The binder covers an extended surface on the phage tail assembly chaperone-like domain-containing protein of Siovirus germanense. This surface runs from strands and loops near the target's N-terminus, across a loop-rich stretch bearing valines and a tryptophan, to a helix with both nonpolar and charged side chains.

Target sequence: MKVYQTDIDGYFIGEAIADVDPLDPSNMLIPAGCVEVTPIEVPDWAVLRWVSGEWVAEAIPQGVDWDAVPDIPASDAIRLKRNGLLSDSDWTQLADAPVDTAAWAVYRQALRDVTDQETFPDSVIWPEEPVT

Starting sequence of the 83-residue helical minibinder: SEKERRRKIFLMFYKELVRYLKENGKLSEELVKADSPEARERIFSAIYIVFRKDFGLPENKAMYLVSIVREYFDEFRASFLAQ

Modelled complex:
Amino acid sequence: MKVYQTDIDGYFIGEAIADVDPLDPSNMLIPAGCVEVTPIEVPDWAVLRWVSGEWVAEAIPQGVDWDAVPDIPASDAIRLKRNGLLSDSDWTQLADAPVDTAAWAVYRQALRDVTDQETFPDSVIWPEEPVT
Amino acid sequence: SEKERRRKIFLMFYKELVRYLKENGKLSEELVKADSPEARERIFSAIYIVFRKDFGLPENKAMYLVSIVREYFDEFRASFLAQ
Repeated sequence: MKVYQTDIDGYFIGEAIADVDPLDPSNMLIPAGCVEVTPIEVPDWAVLRWVSGEWVAEAIPQGVDWDAVPDIPASDAIRLKRNGLLSDSDWTQLADAPVDTAAWAVYRQALRDVTDQETFPDSVIWPEEPVT
Repeated sequence: SEKERRRKIFLMFYKELVRYLKENGKLSEELVKADSPEARERIFSAIYIVFRKDFGLPENKAMYLVSIVREYFDEFRASFLAQ
């Protein structure tokens, strides 16, 4: 069964499939943050947001205001990259991941330790991903 | 919230980035084949260069924007492929 995924602020992210509980087929396993209501169609200048039980078309800015982008400190920018690389490698730590889990754990620890490098935050040596 | 701000910034720039990449013939093969974490990281590195060199953005803004492309990569890629 199709369900519709939202982020924490209600913005539509995409479709998902809800499965029945194999131990109770009359029960659906709806993922967190998903709704069953089919999204409305929106124009190109708008996006969908789930607000108070309904889809709402929210206008997006026309044109790009680069000054609206925060100029964050270098230390925060490095932490954002590190956190993204950790998030993208979480799957390698699952028990059934088809990779060298120990090698990926070493890589992930080196990621956590980038903020301990003597050159941080002026420069950082990023660890290389394990060979697959 | 920071999550809401990041989403709004993504919505502000992603169509212009997609248009730029298509008009300049950049990353088409890479975005079609984005089938591994390593392939995705090469895409993010290339997008960083686009922000820095082609759009002329400061290093820290470019890193912030790349973190947003990473967060919403599936939506960004789908938009690129739909064009």

All structures and effects described here are computed, and none has been confirmed by experiment. Each trial mutates the parent sequence, meaning the best binder so far, and is compared with it.

## Trial 1: positions 3, 11 and 65

Here lysine 3 to arginine, leucine 11 to tyrosine and leucine 65 to tyrosine are examined. The original residues rest against target Ile8, Val47 with Ile60, and Trp66 with Val69, respectively. Predicted binding is greatly diminished, and the parent stays. The variant cannot be placed reliably on the target. Larger, more polar tyrosines may fit these nonpolar patches poorly, though no mutation is isolated.

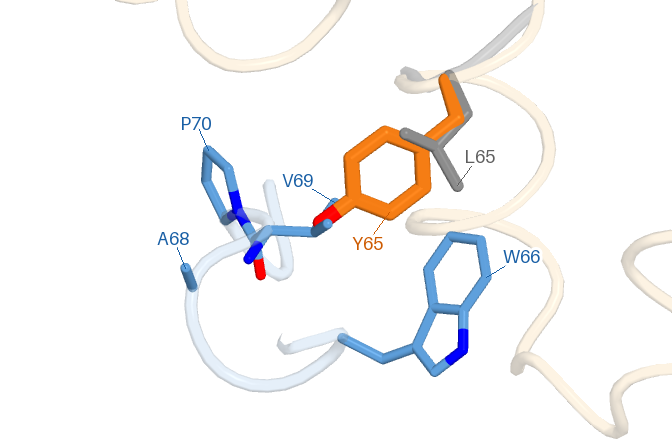
Leucine 65 to tyrosine, overlaid on the parent pose near Trp66, Val69 and Pro70, with the old side chain gray, the new one orange and target residues blue. Here and below, any dashes link polar atoms that lie close in one sampled model; a bond that most other predictions lack is treated as absent in the text.

## Trial 2: positions 16 and 55

Glutamate 16 to tyrosine replaces a residue lying against target Val64, and phenylalanine 55 to tryptophan replaces a ring on target Trp66. In this binder, the pair is predicted to reduce binding sharply and is dropped. No dependable pose emerges. Both side chains grow, so crowding is plausible.

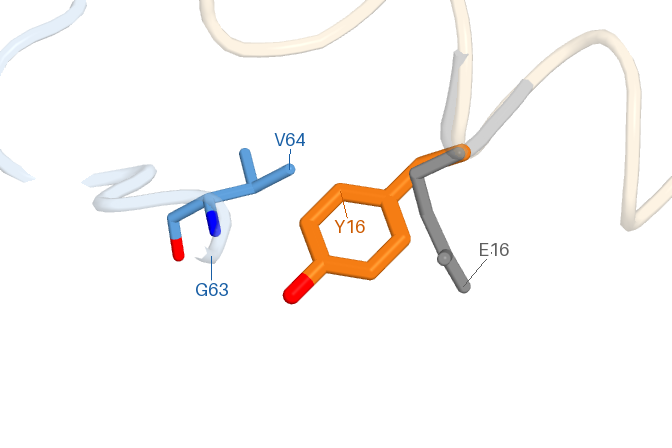
Glutamate 16 to tyrosine, overlaid on the parent pose beside target Gly63 and Val64.

## Trial 3: positions 3, 11 and 78

The mutations are lysine 3 to arginine, leucine 11 to asparagine and alanine 78 to tyrosine. Lys3 touches target Ile8, Leu11 touches target Val47 and Ile60, and Ala78 has no lasting partner. Per the model, binding moves upward, and all three enter the parent sequence.

Arg3 forms a salt bridge with target Asp9, and Asn11 stays against target Ile60. Tyr78 lies across target Phe12, Gly14 and Glu15, hydrogen bonding to the last. Binder Tyr14 now contacts target Val47, while binder Glu4 loses its bridge to target Arg49. The tyrosine's reach onto a strand that alanine missed is a plausible benefit, but the mutations share the credit.

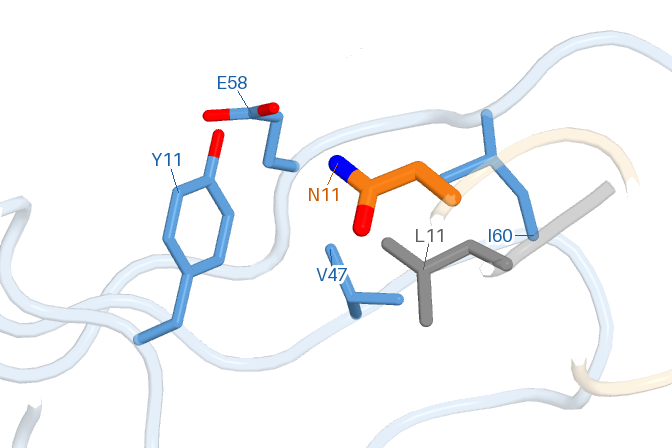
Leucine 11 to asparagine, with target Tyr11, Val47, Glu58 and Ile60.

## Trial 4: positions 6 and 61

Arginine 6 to glutamate accompanies lysine 61 to glutamate. Arg6 only grazes target Leu80, whereas Lys61 hydrogen bonds to the backbone of target Trp66 and Val69 and lies along Val69, Pro70 and Asp71. The predicted binding call is a large loss, so the parent stands. The pose becomes uncertain. Glutamate cannot donate hydrogen bonds to backbone carbonyls, and target Asp71 may repel it.

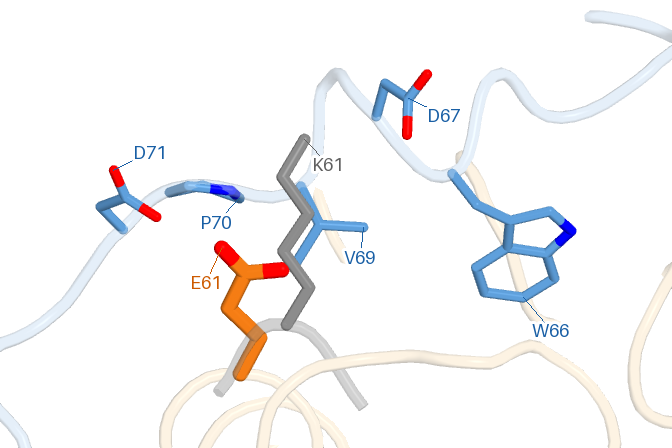
Lysine 61 to glutamate, with target Trp66, Asp67, Val69, Pro70 and Asp71.

## Trial 5: positions 3 and 63

Here arginine 3 to tyrosine and methionine 63 to phenylalanine are examined. Arg3 pairs with target Asp9, and Met63 sits on target Ala77. Modelled binding is strongly diminished, and neither is kept. Without a trustworthy pose, the cause is open: tyrosine gives up a charge pair, and a rigid ring may not fit where flexible methionine does.

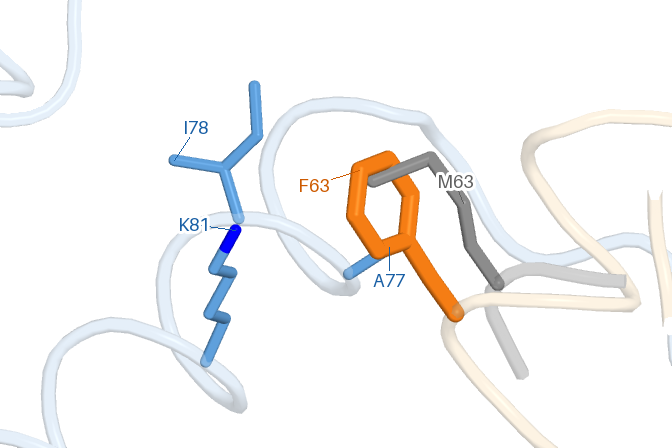
Methionine 63 to phenylalanine, with target Ala77, Ile78 and Lys81.

## Trial 6: positions 7 and 64

Arginine 7 to tyrosine comes with tyrosine 64 to isoleucine. Arg7 forms a salt bridge with target Asp7 and leans on target Tyr11, while Tyr64 nestles among target Pro70, Ile72 and Leu80. The pair is expected to reduce binding severely, and the parent is retained. No convincing complex results. Short, branched isoleucine may underfill the ring's site, and the lost charge at position 7 could also matter.

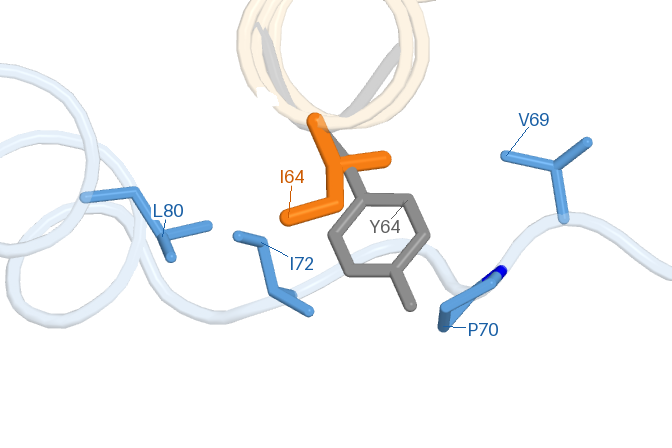
Tyrosine 64 to isoleucine, overlaid on the parent pose among target Val69, Pro70, Ile72 and Leu80.

## Trial 7: positions 55 and 61

This trial combines phenylalanine 55 to tyrosine with lysine 61 to isoleucine. Phe55 contacts target Trp66, and Lys61 bonds to the backbone of target Trp66 and Val69. Per the model, binding moves steeply downward, and both are discarded. The binder's placement is again unresolved. Isoleucine lacks lysine's hydrogen-bonding tip, and the added hydroxyl at position 55 may be awkward in nonpolar surroundings.

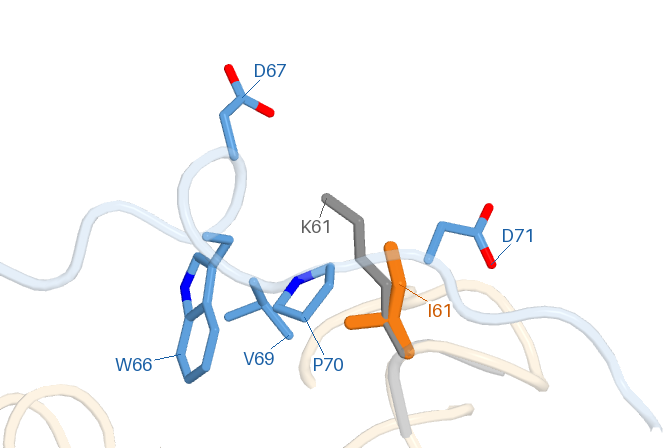
Lysine 61 to isoleucine, overlaid on the parent pose near target Trp66, Val69 and Asp71.

## Trial 8: positions 44 and 67

Phenylalanine 44 to isoleucine alters a residue that brushes target Asp88, and serine 67 to asparagine alters one against target Leu80. The computed binding call is a loss, leaving the parent unchanged. Ile44 has no persistent target contact, while Asn67 touches target Leu80 and Lys81. These small shifts do not clearly explain the result.

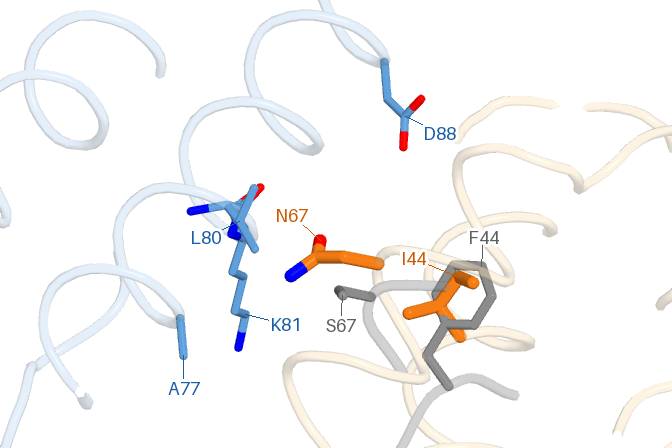
Serine 67 to asparagine and phenylalanine 44 to isoleucine, with target Ala77, Leu80, Lys81 and Asp88.

## Trial 9: positions 38 and 48

Here glutamate 38 to glutamine and tyrosine 48 to glutamate are examined. Glu38 just reaches target Glu129, and Tyr48 makes no consistent target contact. Predicted binding is enhanced, and both are carried forward.

Glu48 lies against target Lys81 and forms a salt bridge with it, while Gln38 skims target Trp91. Binder Asn60 gains a hydrogen bond to target Asp71, and binder Lys61 loses its bond to the target Trp66 backbone. Matching the lysine's positive charge seems the likeliest benefit, although removing an acid near target Glu129 could help.

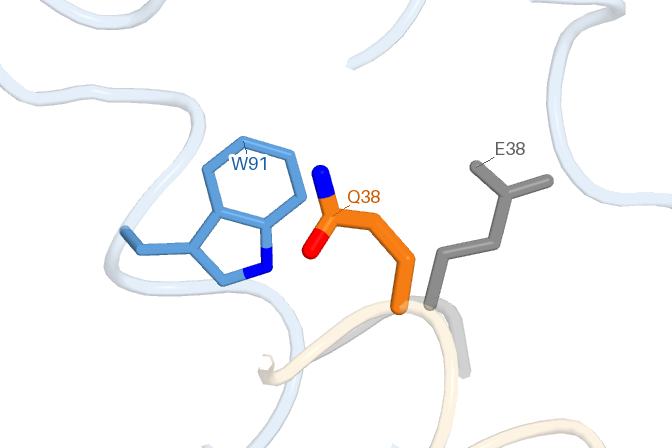
Glutamate 38 to glutamine near target Trp91, with the old binder overlaid on the new pose.

## Trial 10: positions 70 and 78

Arginine 70 to glutamate is paired with tyrosine 78 to alanine. Arg70 rests on target Gly84 and bridges to Asp88, and Tyr78 covers target Phe12, Gly14 and Glu15. In this binder, the mutations are predicted to reduce binding greatly and are set aside. Glu70 puts a negative charge near target Asp88, and Ala78 no longer holds the strand. Repulsion, lost packing or both could be responsible.

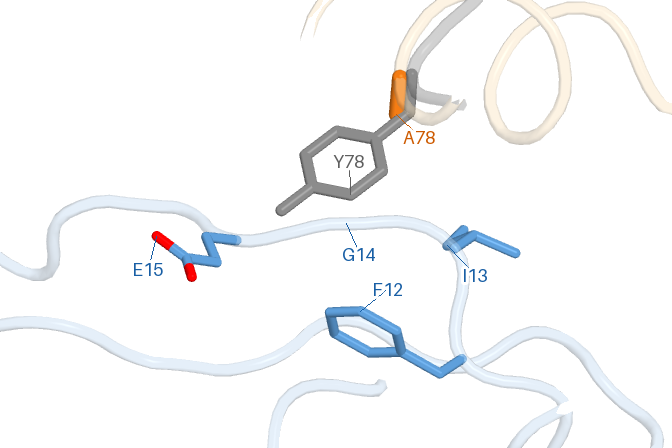
Tyrosine 78 to alanine, with target Phe12, Ile13, Gly14 and Glu15.

## Trial 11: positions 14 and 61

The mutations are tyrosine 14 to leucine and lysine 61 to tryptophan. Tyr14 touches target Val47, while Lys61 bonds to the target Val69 backbone and lies against Val69 and Asp71. Per the model, binding falls far below that of the parent, which stays. No reliable pose is found. Acidic, aliphatic and aromatic replacements for Lys61 have now all accompanied large losses, suggesting that its slender, charged side chain suits this loop, though it is never mutated alone.

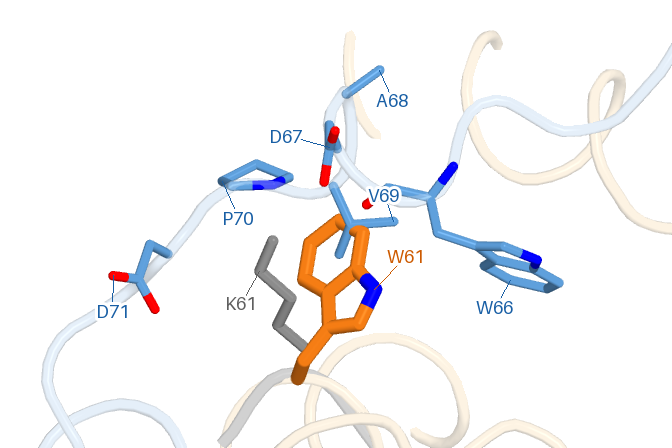
Lysine 61 to tryptophan, overlaid on the parent pose along target Trp66 to Asp71.

## Trial 12: positions 74 and 79

Aspartate 74 to proline changes a residue in faint contact with target Ile13, and serine 79 to arginine changes one without a regular partner. The predicted binding call is a gain, and both join the parent sequence.

Pro74 settles against target Ile13, and Arg79 lightly touches target Val47 and Leu48. Binder Asn11 gains a hydrogen bond to target Glu58 and binder Tyr14 reaches target Ile60, while binder Arg7 loses its bridge to target Asp7. A nonpolar ring probably suits isoleucine better than a carboxylate does, and the added positive charge may favor this acidic target.

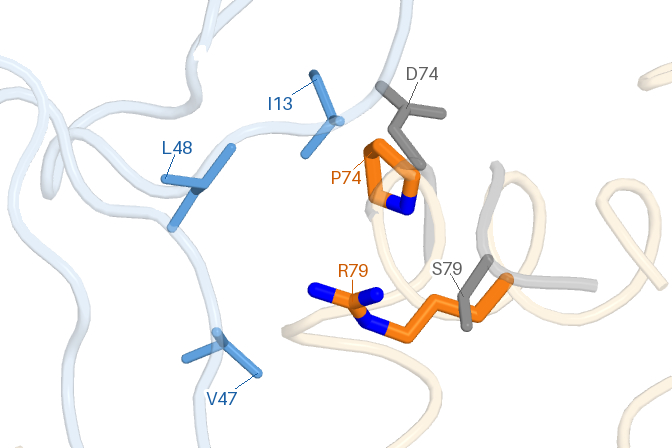
Aspartate 74 to proline and serine 79 to arginine, with target Ile13, Val47 and Leu48.

## Trial 13: positions 3 and 38

Here arginine 3 to lysine and glutamine 38 to glutamate are examined. Arg3 pairs with target Asp9, and Gln38 now rests on target Trp91. Modelled binding is essentially unaffected, so the parent remains. Lys3 keeps the salt bridge and Glu38 keeps the tryptophan contact. Since both restore starting residues, the earlier gains probably owe more to their companion mutations.

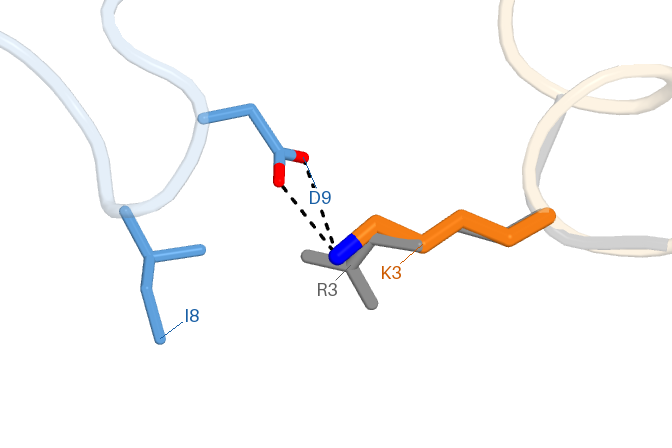
Arginine 3 to lysine, with target Ile8 and Asp9.

## Trial 14: positions 3, 15 and 60

This trial makes arginine 3 to histidine, lysine 15 to arginine and asparagine 60 to leucine. Arg3 bridges to target Asp9, Lys15 bonds to the target Asp44 backbone and touches Ile60, and Asn60 bonds to target Asp71 and the Ile72 backbone. The set is predicted to reduce binding and is not adopted.

His3 offers target Asp9 a hydrogen bond instead of a salt bridge. Arg15 preserves the lysine's contacts, and Leu60 exchanges hydrogen bonds for packing on target Ala74 and Ala77. Weaker polar pairing may explain the loss.

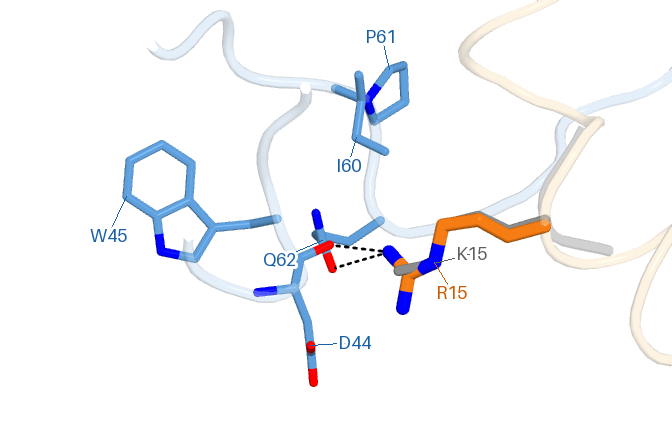
Lysine 15 to arginine, with target Asp44, Trp45, Ile60, Pro61 and Gln62.

## Trial 15: positions 7 and 64

Arginine 7 to glutamate accompanies tyrosine 64 to glutamine. Arg7 leans on target Tyr11, and Tyr64 contacts target Val69, Pro70, Ile72 and Leu80. Per the model, binding moves downward, and the parent holds.

Glu7 has no stable partner. Gln64 bonds to the target Pro70 backbone but packs only against Ile72. The pose shifts, separating binder Arg3 from target Asp9 and binder Asn11 from target Glu58 and Ile60. As in trial 6, a smaller residue may underfill the tyrosine's site, but both trials also remove Arg7.

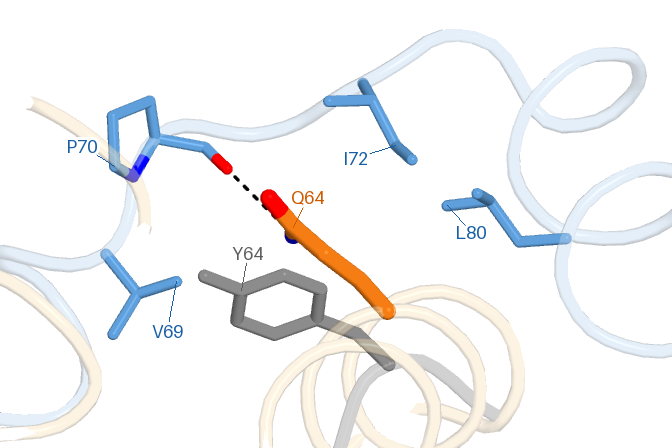
Tyrosine 64 to glutamine, with target Val69, Pro70, Ile72 and Leu80.

## Trial 16: positions 5, 41 and 60

The mutations are arginine 5 to valine, glutamate 41 to aspartate and asparagine 60 to glutamine. Arg5 touches target Pro70, Glu41 abuts the like-charged target Glu129, and Asn60 bonds to target Asp71 and Ile72. The computed binding call is no appreciable change, and the parent is kept.

Val5 scarcely reaches target Pro70, Asp41 stays beside target Glu129, and Gln60 moves onto target Ala74 and Ala77. Binder Lys61 gains a salt bridge to target Asp71, perhaps compensating. Asn60's hydrogen bonds thus seem dispensable here, so their removal is a weak explanation for trial 14.

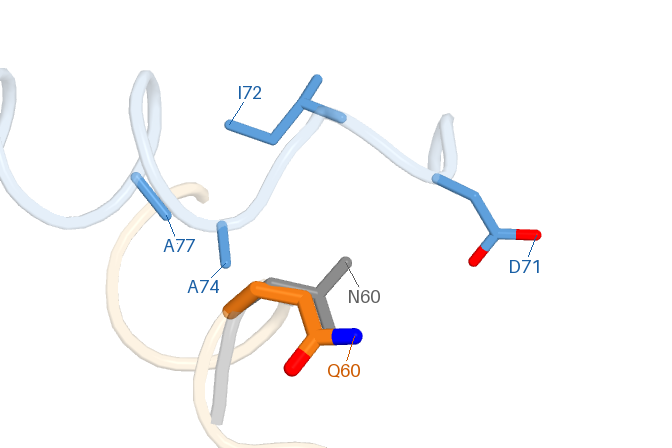
Asparagine 60 to glutamine, with target Asp71, Ile72, Ala74 and Ala77.

## Trial 17: positions 41 and 70

Here glutamate 41 to asparagine and arginine 70 to glutamate are examined. Glu41 sits against target Glu129, and Arg70 touches target Gly84 and bridges to Asp88. Predicted binding is about the same, and neither is retained.

Asn41 replaces a like-charge contact with a hydrogen bond to target Glu129, while Glu70 creates such a contact near target Asp88. The effects may cancel. Tolerance of Glu70 here points toward removal of Tyr78 as the main problem in trial 10, although the backgrounds differ.

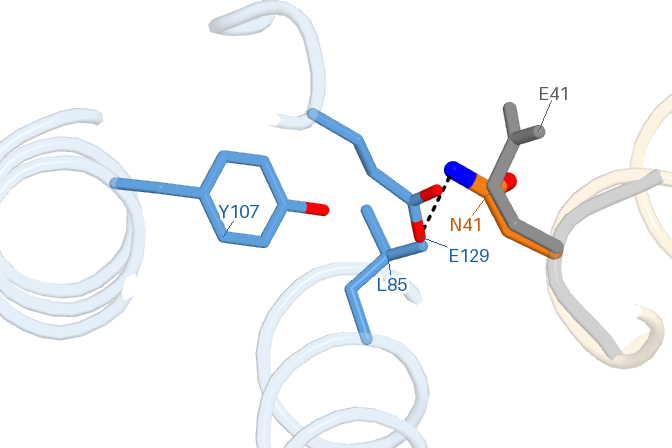
Glutamate 41 to asparagine, with target Leu85, Tyr107 and Glu129.

## The resulting binder

The best design is the one from trial 12, carrying Arg3, Asn11, Gln38, Glu48, Pro74, Tyr78 and Arg79. Its predicted binding far exceeds that of the start, and its interface is modelled with confidence.

Final sequence: SERERRRKIFNMFYKELVRYLKENGKLSEELVKADSPQARERIFSAIEIVFRKDFGLPENKAMYLVSIVREYFPEFRYRFLAQ

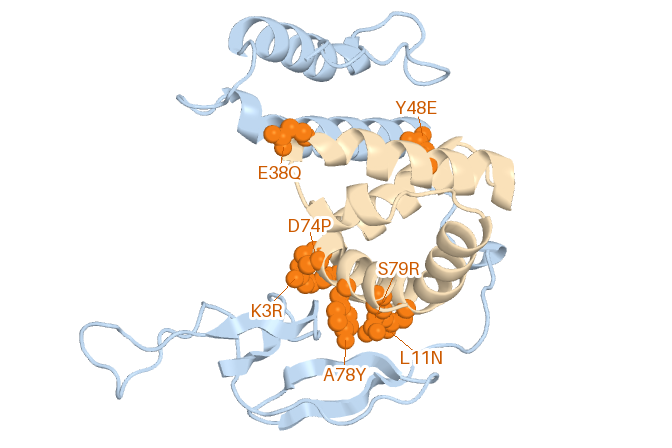
The final complex, with the target pale blue, the binder pale orange and side chains that differ from the start as orange spheres.

## What the target wants

The predictions favor a nonpolar center, with binder Phe13, Phe51, Phe55, Leu57 and Leu65 around target Trp66, and binder Tyr64 against target Val69, Pro70, Ile72 and Leu80. Beside it, they favor lysine at position 61 to bond to the loop backbone. On the target's Phe12 to Gly14 stretch, they favor a broad aromatic at position 78 and a compact nonpolar residue at 74.

Around the edges, the favored choices are arginine or lysine at position 3 for target Asp9, asparagine at 11 for target Glu58, and glutamate at 48 for target Lys81. Binder positions 5, 38, 41, 60 and 70 appear more tolerant in some combinations.

The predictions disfavor replacing Lys61, shrinking Tyr64 or Tyr78, and enlarging the residues at 55, 63 or 65. Because every trial combines mutations, these preferences remain inferences.